A tryptophan sits at the start of a short helix on the target, a flavodoxin-like domain-containing protein. An acidic loop leads into it, and beside it runs a helix bearing an arginine, several nonpolar side chains, a tyrosine and a glutamine. A 63-residue minibinder is modelled against this surface.

Target sequence: MTDNKLNLLIIYTSKNGRTGSMVEPIRQGILEGGAGVAVRTVEEVLWDEMLAAQGIIVGTPVRFGGVDWQIKRLFDVTAYQDYPGPLSGKAGGVFTGGGRPGSGAELALLSMIHVLLNHGMVIQGNAHSSHYGPVALRESSPEEVESTCHAWGRHWAQLVRRLGRDELEQP

Starting binder: MSKFTVPEIGDIMEKVRAYLEAAGFEDVLVMVRPGYAIVYSDKDGKFKVELDDEDNPVKIILQ

Predicted complex (target, then binder):
């Protein structure tokens, strides 16, 4: 029971955009990976929800080579609300929706990865594809994006399960 | 604090910083709690700011 009661959190900002369309397949992958998951917009997420989650994934459109300012602000605000590093040790991840190839999607992912690392979070790269996190571009195949997001969510949930198992089984 | 959205915490932090800046404090770090904020300052150490029922800063409480 306790080994399967993981509480994961997706926070995103693109209500009707390409980023928002990635949320459901990622959520389904997380469920298949054996974890529970809550979904929040950047405007509605509670601090206690971020504290309680074993892992947090953020979804953002590409904004001039970076992330949406509201997503960045979440991590500016939370850095100081508990001491020390209240998100430290949690699994982190990021996904993005962008325009055309070369318009900064990987830069946005990497910039957010730096933020998550500065909060002490654990990030696993993907050796196969979506090395920094899932990307959906304007011309992307919807079926391929859906498949990639689902697989990524499943693998990410399995990482969080492994991290929780080590904690539960510590002498 | 469990009732605050993260953007609400951010907004309260900004109000407390502005209040403290008007009072002559600089370079403060603000931790939001229900009814008060905890403030860290290199120059003035750790202290609190009281918040009213609308989360507005109303009083500085030095150690």
């Amino acid at each position: 029971m306790t080994d399967n009661k993981l509480n994961l959190l997706i926070i995103y900002t693109s209500k009707n955009g390409r980023t928002g369309s990635m949320v459901e397949p990622i959520r389904q992958g997380i469920l298949e990976g054996g974890a529970g998951v809550a979904v929040r917009t950047v405007e509605e997420v509670l601090w206690d929800e971020m504290l309680a989650a074993q892992g947090i994934i953020v979804g953002t459109p590409v904004r001039f080579g970076g992330v949406d300012w509201q997503i960045k602000r979440l991590f500016d605000v939370t850095a100081y609300q508990d001491y020390p590093g209240p998100l430290s040790g949690k699994a982190g991840g990021v996904f993005t929706g962008g325009g055309r190839p070369g318009s900064g999607a990987e830069l946005a992912l990497l910039s957010m990865i730096h933020v998550l690392l500065n909060h002490g979070m654990v990030i696993q790269g993907n050796a196969h594809s979506s090395h920094y996190g899932p990307v959906a571009l304007r011309e992307s195949s919807p079926e391929e994006v859906e498949s990639t997001c689902h697989a990524w969510g499943r693998h990410w949930a399995q990482l969080v399960r492994r991290l929780g198992r080590d904690e539960l089984e510590q002498p | 604090m469990s009732k605050f959205t993260v953007p609400e915490i951010g907004d309260i932090m900004e109000k407390v910083r502005a209040y403290l800046e008007a009072a002559g404090f600089e370079d403060v770090l603000v931790m939001v709690r229900p009814g008060y904020a905890i403030v860290y300052s290199d120059k003035d150490g750790k202290f609190k700011v009281e918040l009213d029922d609308e989360d507005n800063p109303v009083k500085i409480i030095l150690q």

All structures and changes in binding here come from computation, and none is measured. Each mutant is built on the best design so far, called the parent, and compared with it.

At the start, the binder's N-terminal loop and first helix lie against target W47, the loop from E43 to V45, and the helix from R73 to Q81. The binder's first strand meets target Y80, Q81 and D82. Mutations are always in the binder.

## Mutant 1: L29Q, M31S

Both sites are on the first strand, where L29 rests against target Y80 and M31 only grazes Y80, Q81 and D82. The mutant is a stronger predicted hit than the parent.

Q29 stays against Y80 and hydrogen-bonds to its backbone, while S31 bonds to the backbone of Q81. Binder V30 loses its own bond to Q81, but V6 gains target M50 and M13 gains Q81. Polar side chains seem to suit this exposed stretch of target backbone. Both mutations carry forward.

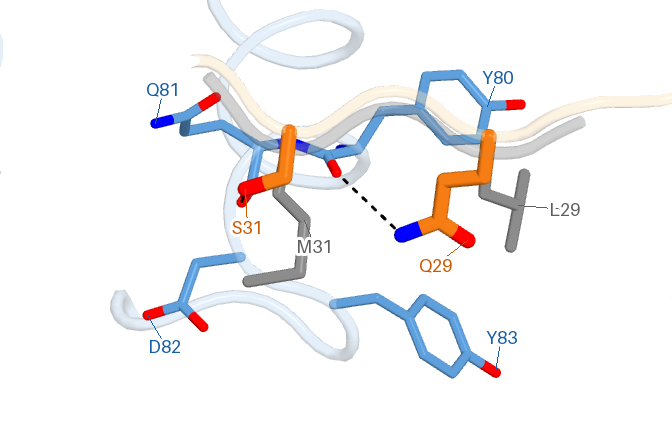
L29Q and M31S beside target Y80, Q81, D82 and Y83, with old side chains in gray, new ones in orange and target residues in blue. Here and below, any dashes link polar atoms that lie close in one sampled model; a bond that most other predictions lack is treated as absent in the text.

## Mutant 2: K3T, V30N

K3, in the N-terminal loop, brushes target L46, and V30, on the first strand, brushes Y80 and Q81. Against the parent, the prediction comes out worse.

T3 and N30 remain marginal contacts. Binder S31 still bonds to Q81, though no longer to its backbone. Asparagine favors strands less than valine does and may unsettle this one, but the contacts offer no clear cause. The parent stays.

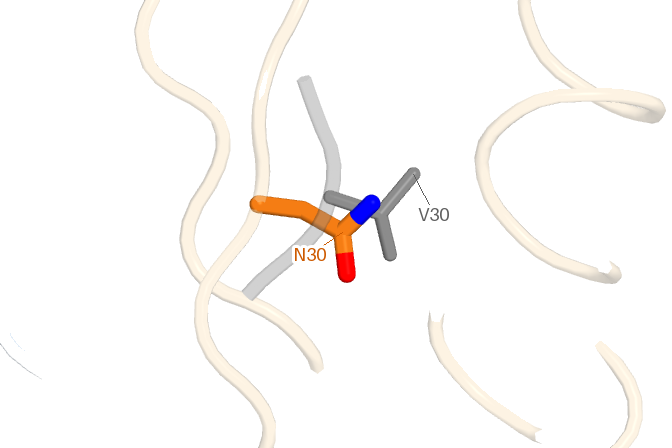
V30N, with no target residue close enough to draw.

## Mutant 3: M1A, E14Y

M1 has only a glancing contact with target D48, while E14, on the first helix, forms a salt bridge with R73. Introduced together, the mutations are a setback for predicted binding.

A1 is as peripheral as M1. Y14 merely skims target V77, binder D11 also loses its bridge to R73, and T5 leaves target E44. Stripping the arginine of its acidic partners is the likely cost. The pair is dropped.

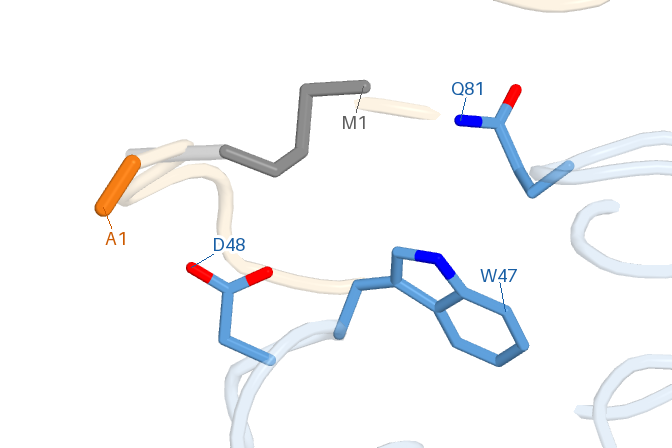
M1A near target W47, D48 and Q81.

## Mutant 4: M1Q, T5F

Both sites are in the N-terminal loop, with M1 just reaching target D48 and T5 lying against E44. With these mutations, the complex is predicted to weaken greatly.

The model cannot place the binder reliably, so there are no new contacts to read. A phenyl ring may fit poorly beside the acidic loop, though M1Q is not cleared. Neither is kept.

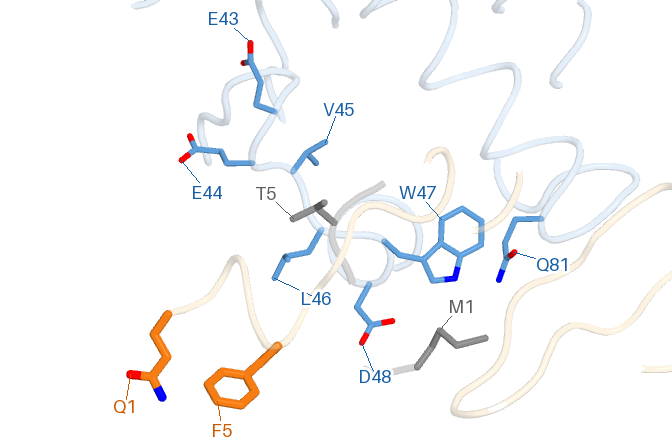
T5F and M1Q overlaid on the parent's pose, near target E43 through D48 and Q81.

## Mutant 5: V6P, I9M

V6, on the first helix, makes a backbone-to-backbone hydrogen bond with target V45 and nestles among V45, W47, M50, L74 and V77. I9 touches W47, V77 and Q81. This binder is a far weaker predicted hit than the parent.

No dependable docking emerges. Proline has no amide hydrogen to donate, which may break the backbone pairing, and flexible methionine may replace isoleucine poorly. The parent stays.

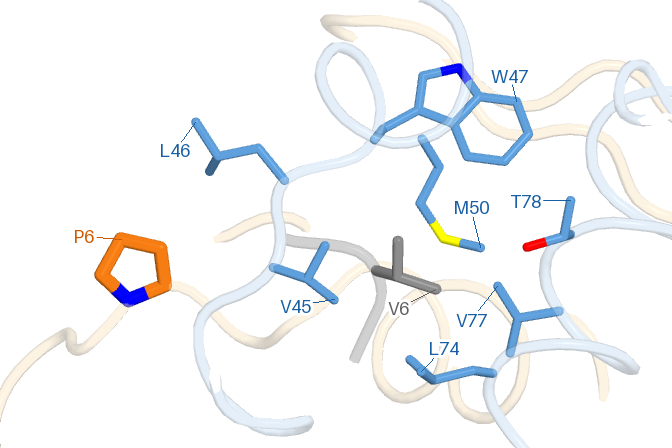
V6P overlaid on the parent's pose, among target V45, L46, W47, M50, L74, V77 and T78.

## Mutant 6: T5R, S31D

T5 sits against target E44, and S31 hydrogen-bonds to the backbone of Q81. Mutant versus parent, the prediction is much worse.

The binder's position is uncertain. Arginine might look like a partner for E44, but it does not rescue this pair. Aspartate cannot donate a hydrogen bond as serine does, and it could repel nearby target D82. Both are discarded.

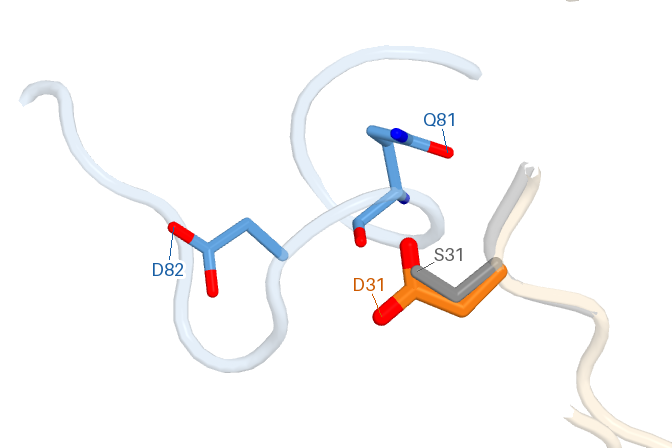
S31D overlaid on the parent's pose, beside target Q81 and D82.

## Mutant 7: M13E, S31T

M13, on the first helix, lies across target V77, Y80 and Q81, and S31 bonds to the Q81 backbone. In this binder, the pair is a major setback for computed binding.

The model settles on no trustworthy arrangement. Glutamate probably puts a charge against a largely nonpolar surface, while threonine keeps the hydroxyl but may crowd the site. The parent is unchanged.

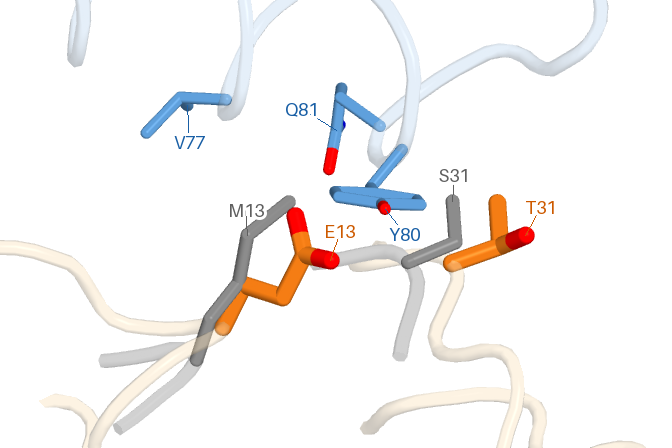
M13E and S31T overlaid on the parent's pose, facing target V77, Y80 and Q81.

## Mutant 8: S2T, I9F

The backbone of loop residue S2 hydrogen-bonds to target D48, and I9 fits against W47, V77 and Q81. Owing to these mutations, the modelled complex weakens sharply.

The docking is unreliable. Threonine could in principle keep a backbone bond, so the likelier problem is a rigid ring too large for the space beside W47. Neither mutation is retained.

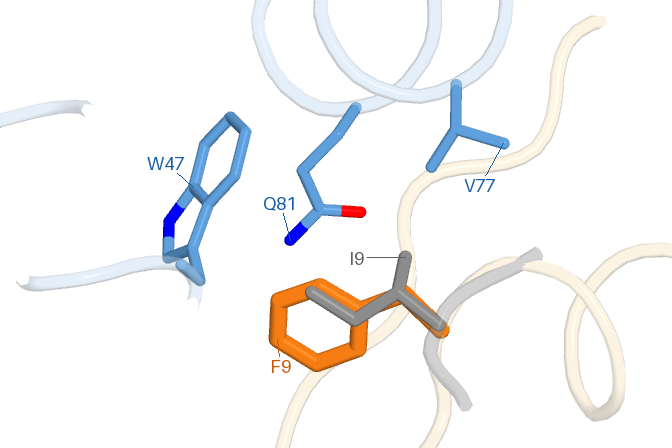
I9F overlaid on the parent's pose, among target W47, V77 and Q81.

## Mutant 9: E14D, Y40K

E14 forms a salt bridge with target R73, and Y40, on the second strand, has no lasting target contact. The mutant is predicted to be a stronger hit than the parent.

D14 keeps the bridge, K40 stays out of the interface, and binder V6 loses target M50. The contacts do not explain the gain. A shorter acid may hold R73 with less side-chain freedom, or K40 may act through the binder's fold. Both enter the parent.

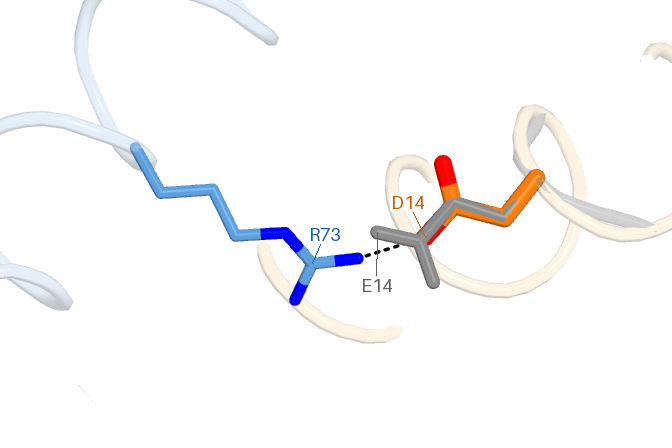
E14D next to target R73.

## Mutant 10: M1V, F4W

In this parent, M1 leans on target W47, and loop residue F4 hydrogen-bonds to W47 backbone to backbone. Set against the parent, the prediction is about equivalent.

W4 keeps that bond, V1 only brushes target D48, and binder S31 loses its bond to the Q81 backbone. Position 4 seems to work through its main chain, so a larger ring adds little. The parent stays.

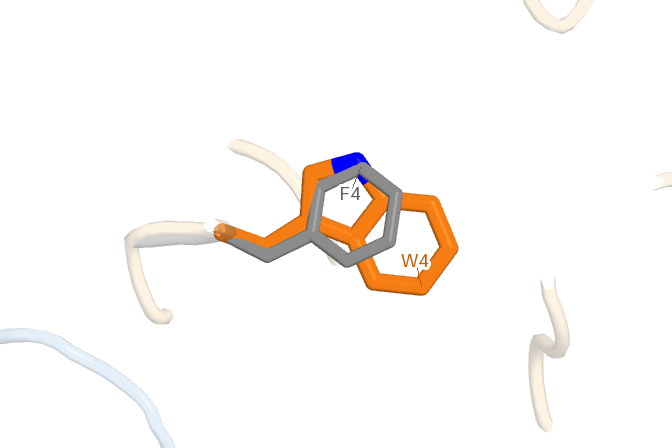
F4W, with no target residue near enough to show.

## Mutant 11: M1A, F4M

The same loop residues change, M1 from its place against target W47 and F4 from its backbone pairing with W47. Together they are a neutral change for predicted binding.

A1 makes no persistent contact, and M4 preserves the backbone bond. Neither original side chain appears essential, which also points to E14Y as the trouble in mutant 3. The pair is not adopted.

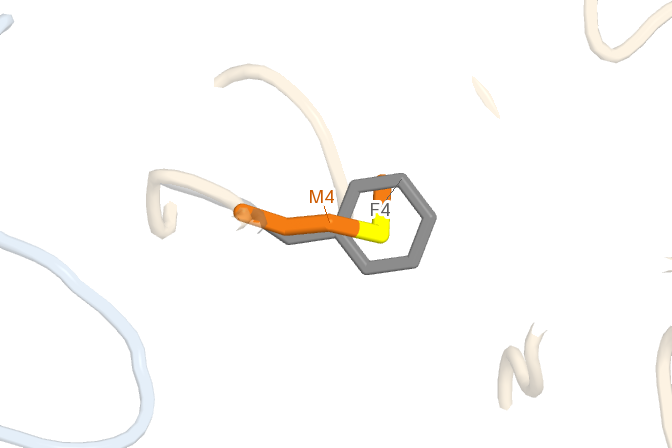
F4M, with no target residue in drawing range.

## Mutant 12: P7L, V30A

P7, early in the first helix, touches target E43, and V30 grazes Y80 and Q81. With these mutations, the complex is predicted to strengthen.

L7 spreads across target V42, E43, Q70 and R73, while A30 remains marginal. Binder Q29 settles against Y80, and V6 loses its packing with V45 but keeps the backbone bond. Leucine probably covers surface that proline cannot reach, including the nonpolar stems of polar side chains, though V30A may contribute. Both carry forward.

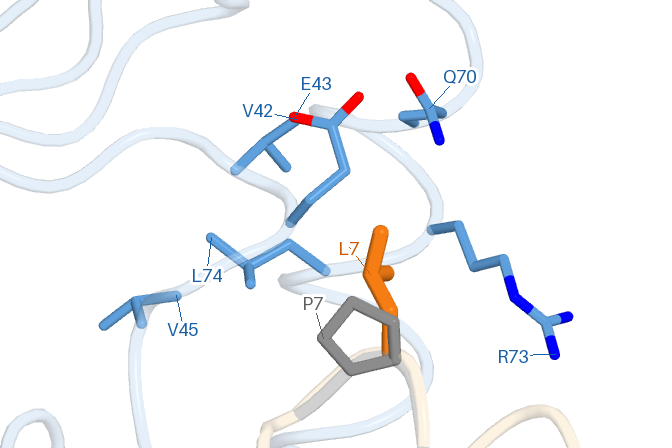
P7L among target V42, E43, V45, Q70, R73 and L74.

## Mutant 13: V6M, M13F

V6 pairs with the backbone of target V45 and sits against W47, L74 and V77. M13 spans V77, Y80 and Q81. The result is a much weaker predicted hit than the parent.

M6 adds packing with target V45, M50 and T78, but F13 retains only Y80. Binder L7 and D11 both lose R73, and a new bridge from binder R33 to target D82 does not compensate. The larger side chains may lever the helix out of place. Both are dropped.

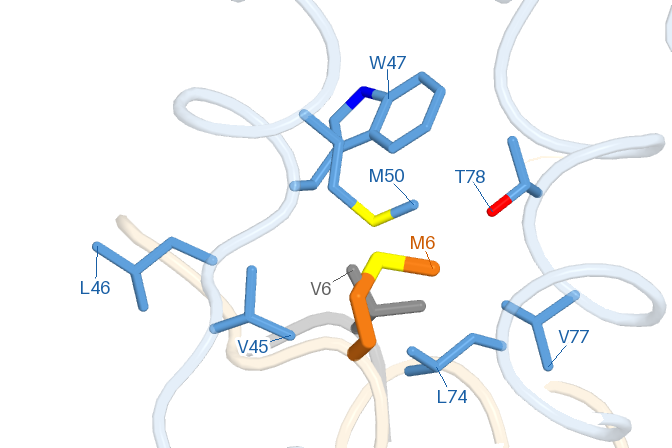
V6M among target V45, L46, W47, M50, L74, V77 and T78.

## Mutant 14: L7Y, G10D

L7 covers target V42, E43, Q70 and R73, and G10, a helical turn later, hydrogen-bonds to R73 through its backbone. Relative to the parent, the prediction is far worse.

Y7 keeps much of the packing and bonds to the Q70 backbone. D10 presses against R73 and V77 and bridges to R73, but binder D14 loses its bridge. The new acid seems only to replace an existing partner, while crowding a spot where glycine allows close approach. The parent stays.

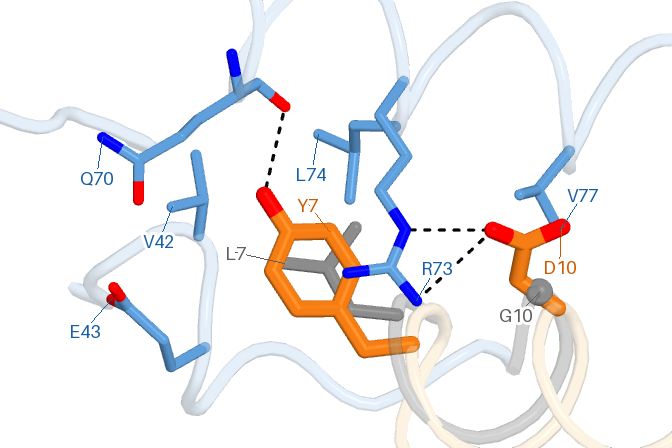
L7Y and G10D facing target V42, E43, Q70, R73, L74 and V77.

## Mutant 15: F4M, S31N

F4 pairs with the backbone of target W47, and S31 bonds to the backbone of Q81. Introduced here, the mutations set predicted binding back.

M4 keeps its bond, while N31 touches Q81 without hydrogen bonding. Since F4M is tolerated in mutant 11, S31N is the likelier cause, perhaps because the longer amide fits less well than a small hydroxyl. Neither is kept.

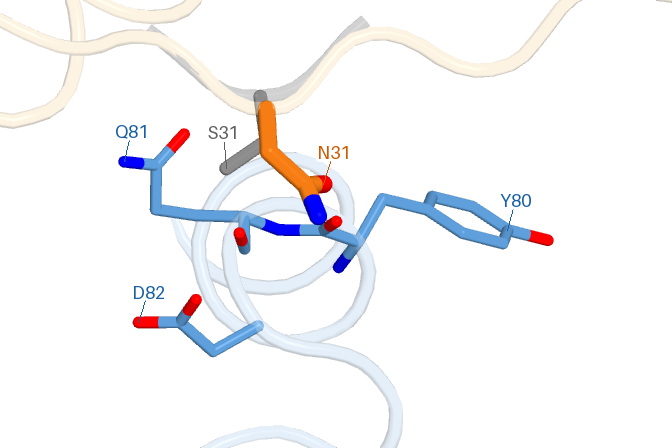
S31N beside target Y80, Q81 and D82.

## Mutant 16: V6M, V32A

V6 sits against target W47, L74 and V77, and strand residue V32 bonds to Q81 through its backbone. Owing to this pair, the predicted complex is greatly weakened.

A32 keeps its bond. M6 again touches more of the target, yet binder L7 loses V42, Q70 and R73. The resemblance to mutant 13 suggests that methionine overfills the pocket and displaces its neighbor. The parent is retained.

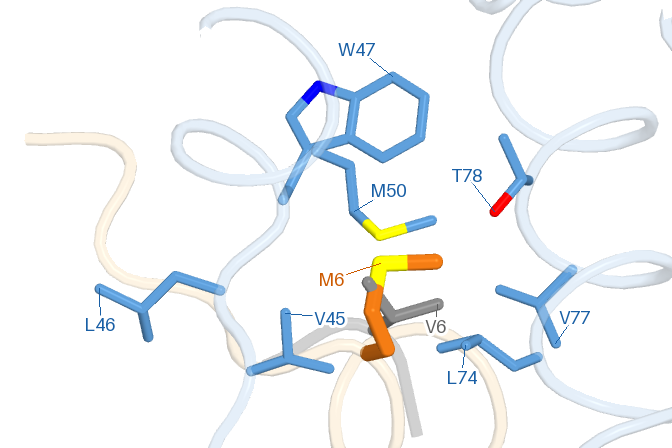
V6M surrounded by target V45, L46, W47, M50, L74, V77 and T78.

## Mutant 17: V6A, Q29W

V6 occupies the pocket of target W47, L74 and V77, and Q29 rests against Y80. This mutant is a far weaker predicted hit than the parent.

A6 keeps its bond to V45 but loses the pocket contacts, and W29 still touches only Y80. Binder I9 and M13 now reach target T78, I9 leaves V77, and F4 loses its bond to W47. An underfilled pocket probably lets the helix slip, though Q29W may share the blame. Both are discarded.

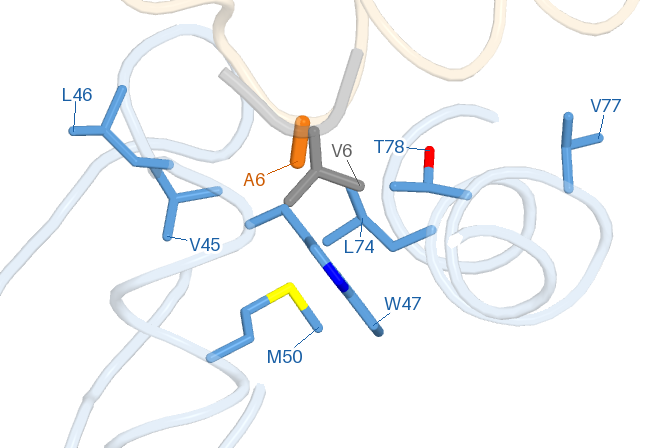
V6A near target V45, L46, W47, M50, L74, V77 and T78.

## Mutant 18: I9V, D11Y

I9 contacts target W47, V77 and Q81, and D11, also on the first helix, forms a salt bridge with R73. Compared with the parent, the prediction is worse.

V9 no longer reaches W47, and Y11 only skims R73. Either loss could account for the result, and renewed packing of binder V6 against target V45 does not offset them. The parent stays.

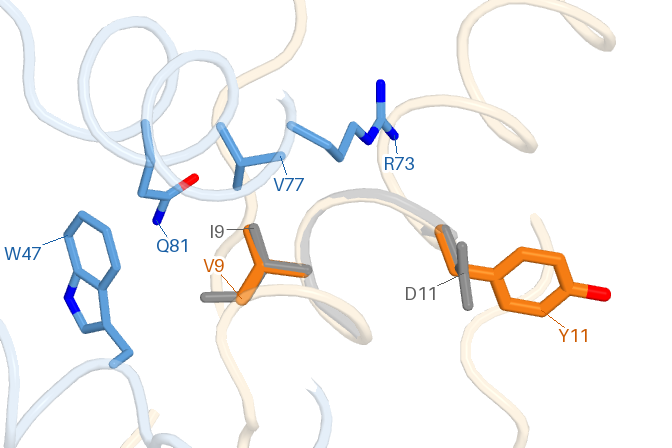
I9V and D11Y facing target W47, R73, V77 and Q81.

## What the target wants

The best design is mutant 12, which carries P7L, E14D, L29Q, V30A, M31S and Y40K. Its interface is modelled with confidence, and its predicted binding is far better than that of the start.

Final binder: MSKFTVLEIGDIMDKVRAYLEAAGFEDVQASVRPGYAIVKSDKDGKFKVELDDEDNPVKIILQ

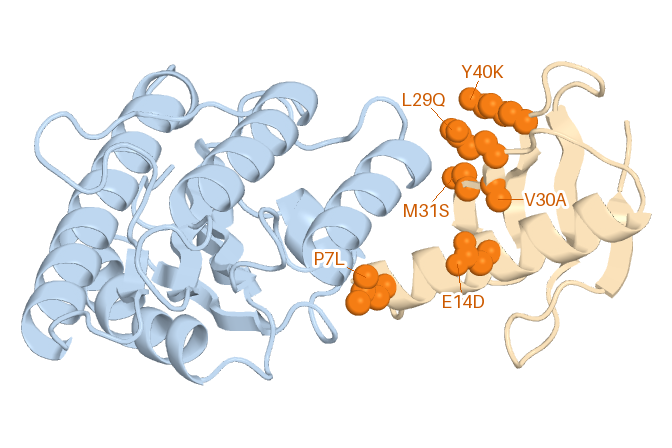
The whole final complex, with the target in pale blue, the binder in pale orange and side chains that differ from the start as orange spheres.

Mutations always come in pairs here, so preferences at single positions are inferences. The predictions favor closely fitted aliphatic side chains on the binder's first helix: valine at 6 against target W47, L74 and V77, isoleucine at 9 beside W47, and methionine at 13 across V77, Y80 and Q81. Leucine at 7 extends this surface toward V42 and Q70.

Around target R73, they favor acids at binder positions 11 and 14, with glycine at 10. Along target Y80 and Q81, they favor glutamine at 29 and a small serine at 31. Backbone bonds from binder 4 to W47, 6 to V45 and 32 to Q81 complete the interface, with a small threonine at 5 against E44. The side chains at 1 and 4 appear to have some freedom.

The predictions disfavor resizing positions 6 and 9, adding bulk or charge at 5, 10 or 13, enlarging 31, and trading the acids near R73 for tyrosine. Extra contacts at one position appear to be a poor bargain when they pull neighboring residues off the target.